# Minibinder recognition of Helicobacter phosphoribosylglycinamide formyltransferase 1

The target is phosphoribosylglycinamide formyltransferase 1 from Helicobacter.

Target sequence: MNIAFFCTGNGSFFKFIYHNKDLLERVDRILLFSDRNCGVIRDFKDLIPCEVFDSKDFEKDALEWLLKYEVEYVFLSCNRILKYELLEYFGEDNKKMFNTHPSLLPKYIGLSAIKDSFESHDKVYGATIHYVTKEVDCGGIVARCALKRSDSDLSDYTHRLFINQAVLYLDFVSKVSLGEDFKVLEGFNVNSSLGFTPSLTLDCKRIKFFNPLDSQLLIKENNE

Starting binder sequence: MITEEERKEILKKLLKIREKHGDDMSEGYREELEEMIEKLENNEEITIQDWITIFSIMMYIILK

Backbone model:
Amino acid sequence: MNIAFFCTGNGSFFKFIYHNKDLLERVDRILLFSDRNCGVIRDFKDLIPCEVFDSKDFEKDALEWLLKYEVEYVFLSCNRILKYELLEYFGEDNKKMFNTHPSLLPKYIGLSAIKDSFESHDKVYGATIHYVTKEVDCGGIVARCALKRSDSDLSDYTHRLFINQAVLYLDFVSKVSLGEDFKVLEGFNVNSSLGFTPSLTLDCKRIKFFNPLDSQLLIKENNE
Amino acid sequence: MITEEERKEILKKLLKIREKHGDDMSEGYREELEEMIEKLENNEEITIQDWITIFSIMMYIILK
């Protein structure tokens, strides 16, 4: 199957997933697109099918391109709110568009989620994956990771969150590629929800950048 | 599931981190480091979350 990522920044989750693409055996092609010439687009333009659609008709143009490449699923890592043709085709009740959010939704909706959750001093924090609908951050939740909070500064907090969220998203993309059907998770229960829900199915020892026996790869990849 | 050989190699790496960086680590990472060392020394089962925690400690040291 073919899958696509919509990114609007440096694409840290995309880069992690792409670097682990050998774990995604049912994925034939990974495509990348944006509404702007951002860092991840510049990094990947010569490696994979990669395109910028920077007109008022962004969603229409992106949809035509995705259909040309027979893309089945779209994964978001972007700051743009989708409203039109792209959302209507993949999102809503079609359930072919997903986003990851750096909070345990419905808590901390919006762009300040990491800061707001850090400042709340909640004893449990994490990230979610949800269906994309017109209602921002309100689509049905299909996966989450939950972490016990330890005393740390924002940098350590964000680093731990990123690693767990990246693993969550990689595992989720793998499950989607295998044709798994996802039930919407109801509520959040701190006592039963620590770790990954649903459980990870990837072999964590094979994950590049997270294998404790192989410690070097992330140092040479620039974060911007 | 890790092998006995993998357990020994991971423990060796974590003990080296404690020796070289233990005084420089944030309290949160130091607590996790000690917890992982204890689990490895006591032959406790290493969960998927423990594996991710061990990697997070190693990346924290490398990026610091």

Every structure here is computed rather than measured, and each reported effect rests on a prediction of interface quality.

## Round 1: p.Phe55Tyr + p.Met58Val

The model suggests that p.Phe55Tyr + p.Met58Val leaves affinity about where it was. These mutations add a hydroxyl and shorten a side chain in the binder's third helix. Neither sequence docks convincingly, so there are no reliable contacts to compare. The starting design remains the template.

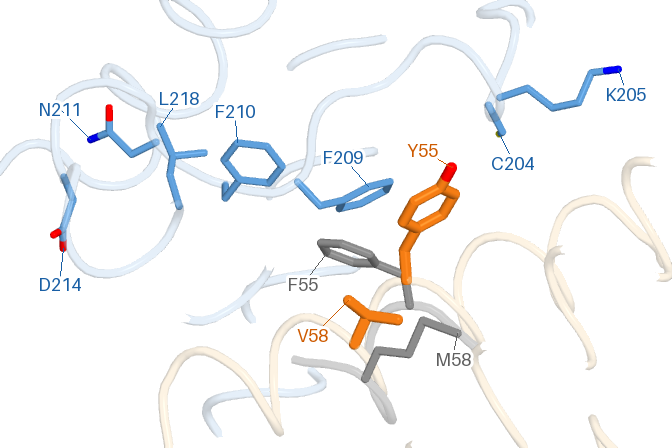
Binder mutations p.Phe55Tyr + p.Met58Val near target Phe209, Phe210 and Asn211, with old side chains gray, new ones orange and target residues blue. The close-ups each come from a single predicted structure, whose polar contacts are dashed; the text counts only contacts that most of the models share.

## Round 2: p.Gly28Glu + p.Phe55Val

Compared with the template, p.Gly28Glu + p.Phe55Val is predicted to reduce affinity. The second helix gains a charge and the third loses an aromatic ring. With the binder's placement still uncertain, contacts cannot explain the decline, and the pair is discarded.

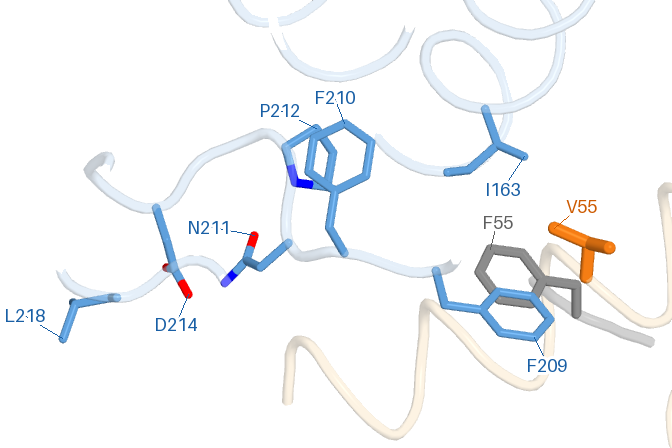
Binder p.Phe55Val near target Ile163, Phe209 and Phe210.

## Round 3: p.Glu6Asp + p.Phe55Leu + p.Tyr60Ala

Engineered into the template, p.Glu6Asp + p.Phe55Leu + p.Tyr60Ala roughly preserves predicted binding. An acid in the first helix is shortened and two rings leave the third, but no dependable binding mode emerges. The template stands, and the result says little about any one position.

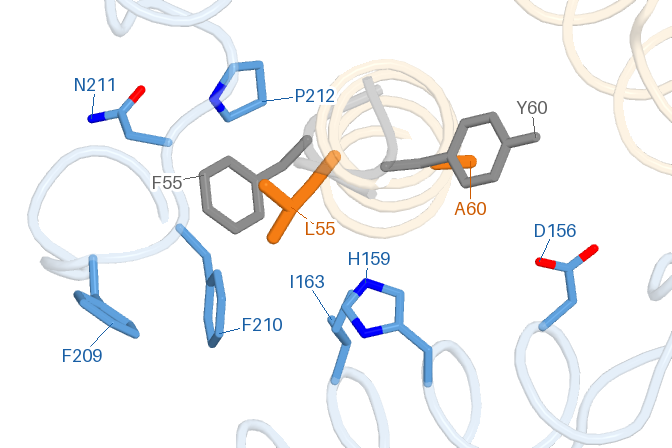
Binder p.Phe55Leu + p.Tyr60Ala near target Asp156, His159 and Phe209.

## Round 4: p.Tyr29Ile + p.Phe55Ile

The model suggests that p.Tyr29Ile + p.Phe55Ile leaves affinity higher than before. The binder now has a defined placement: Ile29, in its second helix, rests against target Asp156, while Ile55, in its third, meets the loop residue Phe209 of the target.

Compact, branched hydrocarbons may fit these surfaces better than the original rings, although the two contributions cannot be separated. This variant becomes the template.

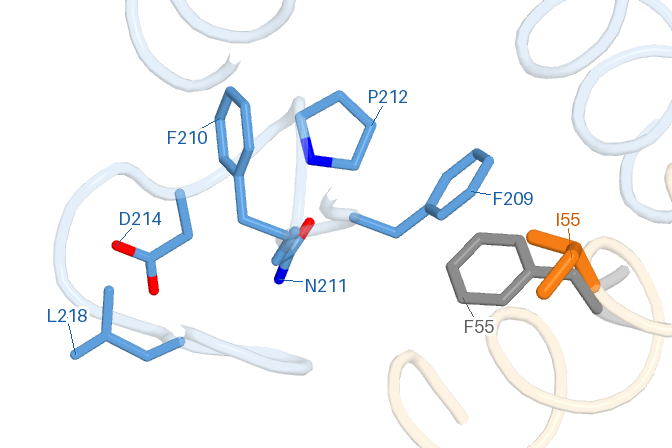
Binder p.Phe55Ile near target Phe209, Phe210 and Asn211.

## Round 5: p.Glu31Asp + p.Ser56Asp

Relative to the template, p.Glu31Asp + p.Ser56Asp is predicted to reduce affinity sharply. Binder Glu31 has no persistent partner, but Ser56 hydrogen-bonds to target His159, including through backbone. The variant loses its defined placement.

A carboxylate is larger than a hydroxyl and costlier to strip of water, which could make it a poor fit at position 56. Asp31 may also contribute, and neither mutation is kept.

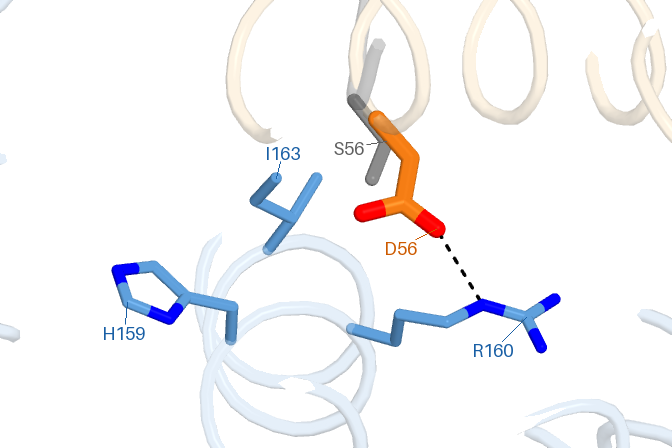
Binder p.Ser56Asp near target His159, Arg160 and Ile163.

## Round 6: p.Glu31Arg + p.Glu32Lys

Introduced into the template, p.Glu31Arg + p.Glu32Lys loosens predicted binding. Binder Glu32 lies against target Arg160 and forms a salt bridge with it. Reversing both charges in the second helix plausibly turns attraction into repulsion, and docking becomes uncertain. The template is unchanged.

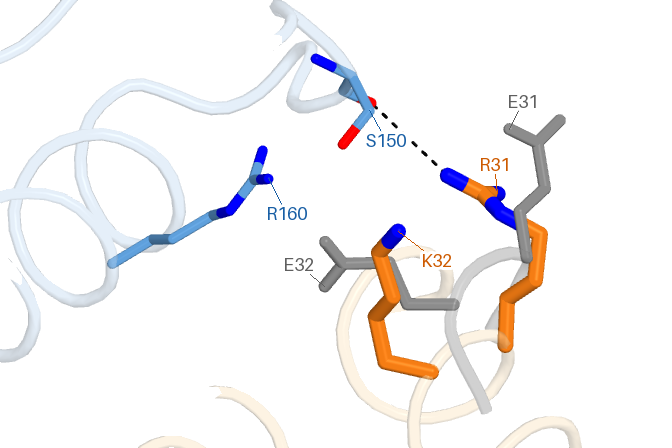
Binder p.Glu31Arg + p.Glu32Lys near target Ser150 and Arg160.

## Round 7: p.Met58Gln + p.Ile62Lys

The model suggests that p.Met58Gln + p.Ile62Lys raises affinity. Neither third-helix position touches the target consistently, before or after. Elsewhere, binder Gly28 gains a backbone-to-backbone hydrogen bond with target Asp151, and binder Gln49 settles against target Phe196.

The effect appears indirect: polar side chains outside the interface may favor an orientation that presents the helix's hydrophobic face. Both mutations enter the template.

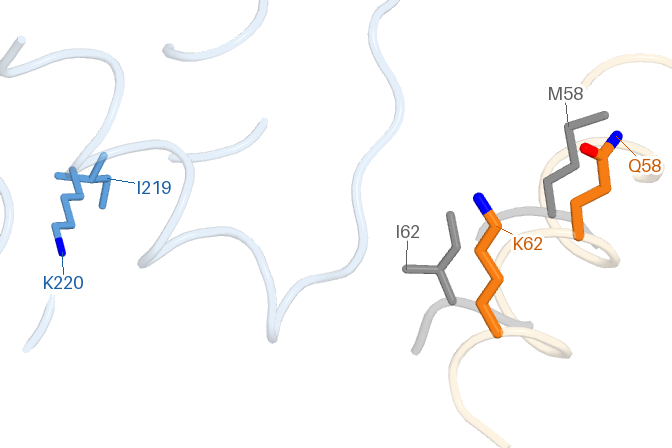
Binder p.Met58Gln + p.Ile62Lys near target Ile219 and Lys220.

## Round 8: p.Ile52Val + p.Tyr60Trp

Compared with the template, p.Ile52Val + p.Tyr60Trp is predicted to reduce affinity greatly. In the binder's third helix, Ile52 contacts target Val167 and Phe196, and Tyr60 lies along target Asp156 and His159. With one side chain trimmed and the other enlarged, the model cannot place the binder reliably. Either change could be responsible, and the pair is rejected.

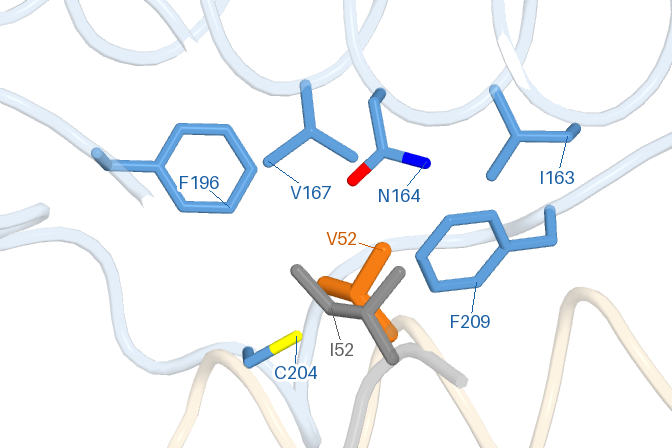
Binder p.Ile52Val near target Val167, Phe196 and Phe209.

## Round 9: p.Ile29Val + p.Glu32Asp

Built into the template, p.Ile29Val + p.Glu32Asp weakens predicted binding. Binder Val29 only grazes target Asp156, where isoleucine sat firmly. Binder Asp32 keeps the salt bridge to target Arg160 but loses glutamate's packing against it.

Each side chain is one carbon shorter, so reduced surface contact is a likely cause, even with the charge pair intact. Neither mutation is retained.

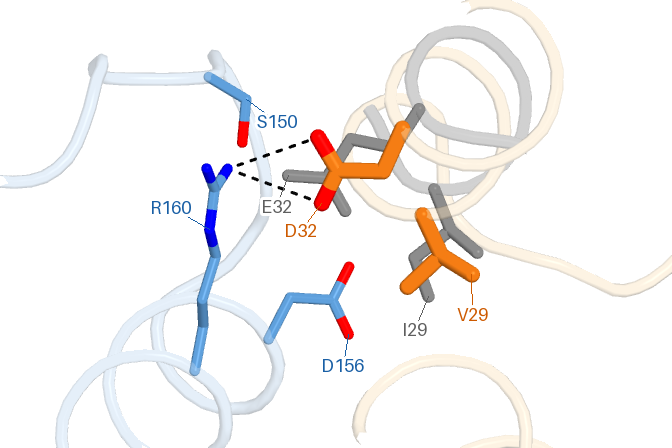
Binder p.Ile29Val + p.Glu32Asp near target Ser150, Asp156 and Arg160.

## Round 10: p.Ile48Val + p.Leu63Met + p.Lys64His

The model suggests that p.Ile48Val + p.Leu63Met + p.Lys64His leaves affinity higher than before. Early in the binder's third helix, Val48 keeps isoleucine's contact with target Cys204 and adds target Leu200. Binder Met1 also reaches Cys204.

At the far end, Met63 only brushes target His159 and Asn211, whereas leucine rested against Asn211. The terminal His64 skims target Ser155, where lysine had no lasting contact. Closer seating around Val48 may account for the gain, but no mutation is tested alone. All three join the template.

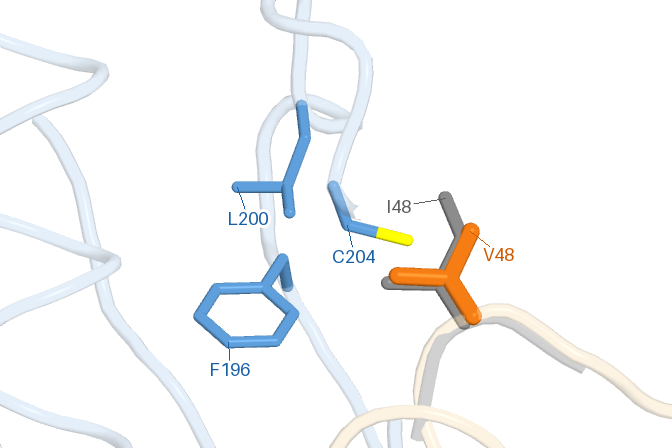
Binder p.Ile48Val near target Phe196, Leu200 and Cys204.

## Round 11: p.Ile52Val + p.Tyr60Trp

Against the updated template, p.Ile52Val + p.Tyr60Trp is again predicted to reduce affinity greatly. Binder Val52 keeps target Phe196 but loses Val167. Binder Tyr60 hydrogen-bonds to target Ser155 and Asp156 while lying against Asp156 and His159; tryptophan retains only the Asp156 hydrogen bond.

The bulkier indole, lacking tyrosine's hydroxyl, seems poorly matched to this polar surface. New contacts from binder Ser26 to target Ser152 and binder Met63 to target His159 do not compensate, and the template stands.

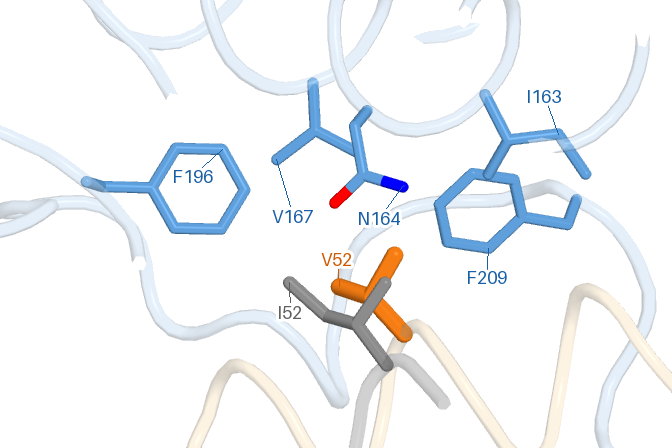
Binder p.Ile52Val near target Ile163, Val167 and Phe196.

## Round 12: p.Glu32Pro + p.Ile52Val

Engineered into the template, p.Glu32Pro + p.Ile52Val tightens predicted binding markedly. Binder Pro32 still rests against target Arg160, though glutamate's salt bridge and its hydrogen bond to target Ser150 are gone. Binder Val52 keeps target Phe196 and exchanges Val167 for Phe209.

Binder Glu31 now touches and hydrogen-bonds to target Ser150, and binder Glu27 meets target Asp151. Hydrogen bonds from binder Ser56 to target His159 (the side-chain one) and from binder Tyr60 to target Asp156 are lost.

Proline's rigid ring may reseat the second helix, though the credit belongs to the pair, which forms the new template. Since Val52 is tolerated here, Trp60 becomes the likelier liability in rounds 8 and 11.

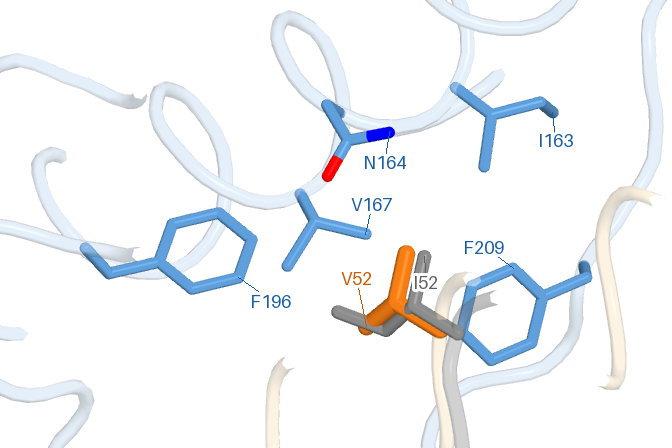
Binder p.Ile52Val near target Val167, Phe196 and Phe209.

## Round 13: p.Ser26Ala + p.Glu27Gln

The model suggests that p.Ser26Ala + p.Glu27Gln leaves affinity essentially unchanged. In the loop before the binder's second helix, Ala26 gives up serine's hydrogen bond to target Asp156 and keeps only a faint contact. Binder Gln27 meets target Asp151 as glutamate does, and binder Val52 picks up target Val167.

The lost bond is either minor or offset by the other changes. The template stays as it is.

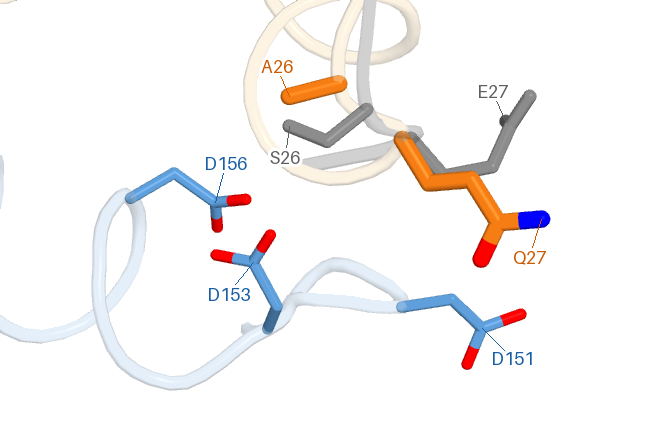
Binder p.Ser26Ala + p.Glu27Gln near target Asp151, Asp153 and Asp156.

## Round 14: p.Ile29Val + p.Val52Tyr

Compared with the template, p.Ile29Val + p.Val52Tyr is predicted to reduce affinity severely, and no reliable docking remains. Binder Val52 nestles against target Phe196 and Phe209, where a tyrosine ring probably lacks room. Shortening binder Ile29 may also weaken its contact with target Asp156, as in round 9. Both mutations are dropped.

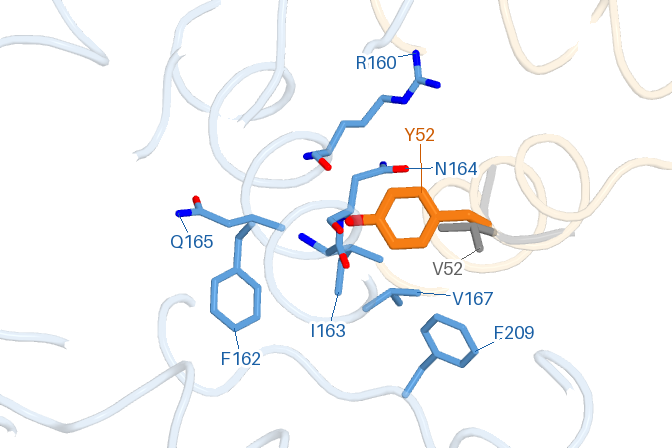
Binder p.Val52Tyr, overlaid on the template's pose, near target Ile163, Asn164, Val167 and Phe209.

## Round 15: p.Val48Met + p.His64Thr

Placed in the template, p.Val48Met + p.His64Thr greatly loosens predicted binding and leaves the complex ill defined. Binder Val48 fits against target Phe196, Leu200 and Cys204, whereas His64 merely grazes target Ser155. Crowding by the longer methionine is therefore the more plausible cause, though unproven. The template is retained.

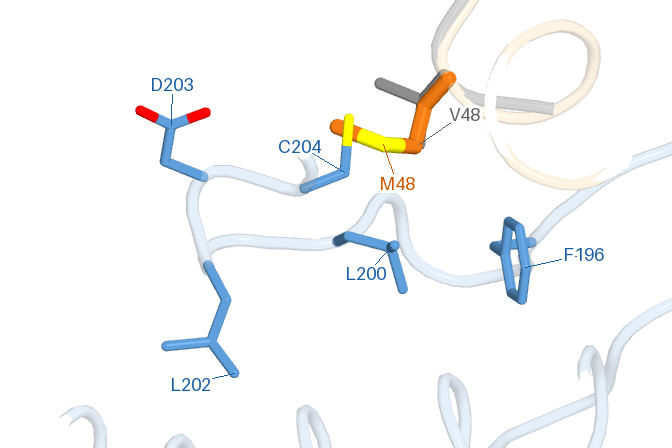
Binder p.Val48Met, overlaid on the template's pose, near target Phe196, Leu200 and Cys204.

## Round 16: p.Glu27Leu + p.Gln49His

The model suggests that p.Glu27Leu + p.Gln49His leaves affinity about where it was. Binder Leu27 maintains the contact with target Asp151. Binder His49 keeps glutamine's contact with target Gly195 and adds the strand residue Leu147. Both positions appear permissive, but the extra contact brings no clear advantage and the pair is not adopted.

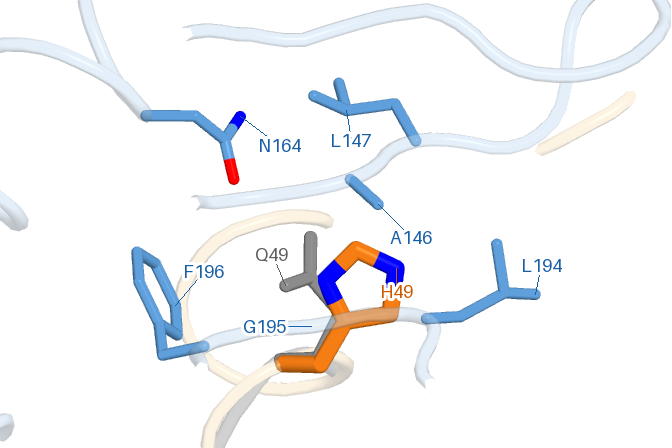
Binder p.Gln49His near target Leu147, Gly195 and Phe196.

## Round 17: p.Glu6Arg + p.Glu31Asp

Relative to the template, p.Glu6Arg + p.Glu31Asp is predicted to reduce affinity steeply, and the binder's placement becomes uncertain. Glu6, in its first helix, forms a salt bridge with target Lys205, which arginine would be expected to repel. Binder Asp31 may be too short to keep glutamate's hydrogen bond to target Ser150. Either could matter, and neither is kept.

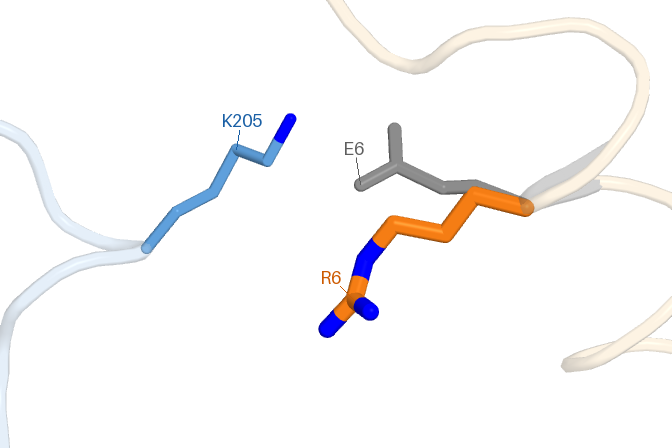
Binder p.Glu6Arg, overlaid on the template's pose, near target Lys205.

## The resulting design

The best design is the template from round 12, which carries the mutations of rounds 4, 7, 10 and 12. Its interface is modelled with confidence, and its predicted binding far exceeds that of the starting design.

Final binder sequence: MITEEERKEILKKLLKIREKHGDDMSEGIREPLEEMIEKLENNEEITVQDWVTIISIQMYIKMH

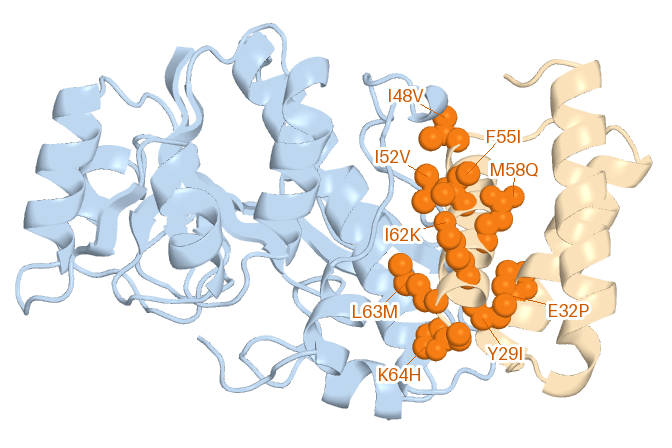
The final complex, with the target pale blue, the binder pale orange and side chains that differ from the start shown as orange spheres.

## What the target asks of a binder

The predictions favor compact, branched hydrophobic residues along the binder's third helix: Val48, Val52 and Ile55 cover the target patch formed by Phe196, Leu200, Cys204 and Phe209. Binder Trp51 and Met59, never varied, extend this surface to target Lys205 and to Ile163, Phe210 and Asn211, respectively. Binder positions 58 and 62 lie outside the interface and suit polar side chains.

Along the target helix bearing Asp156, His159 and Arg160, the favored binder residues are a small Ser56, Tyr60 with its ring and hydroxyl, Ile29 for its reach, and Pro32, which needs no salt bridge. Binder Glu31 supplies a hydrogen bond to target Ser150, and binder Glu6 complements target Lys205. Binder positions 26, 27 and 49 allow some latitude.

The predictions disfavor binder variants with Met48, Tyr52 or Trp60, with shortened side chains at 29 or 31, with Asp32 or Asp56, or with positive charge at 6, 31 or 32. Because every round combines mutations, these preferences for individual positions remain inferences.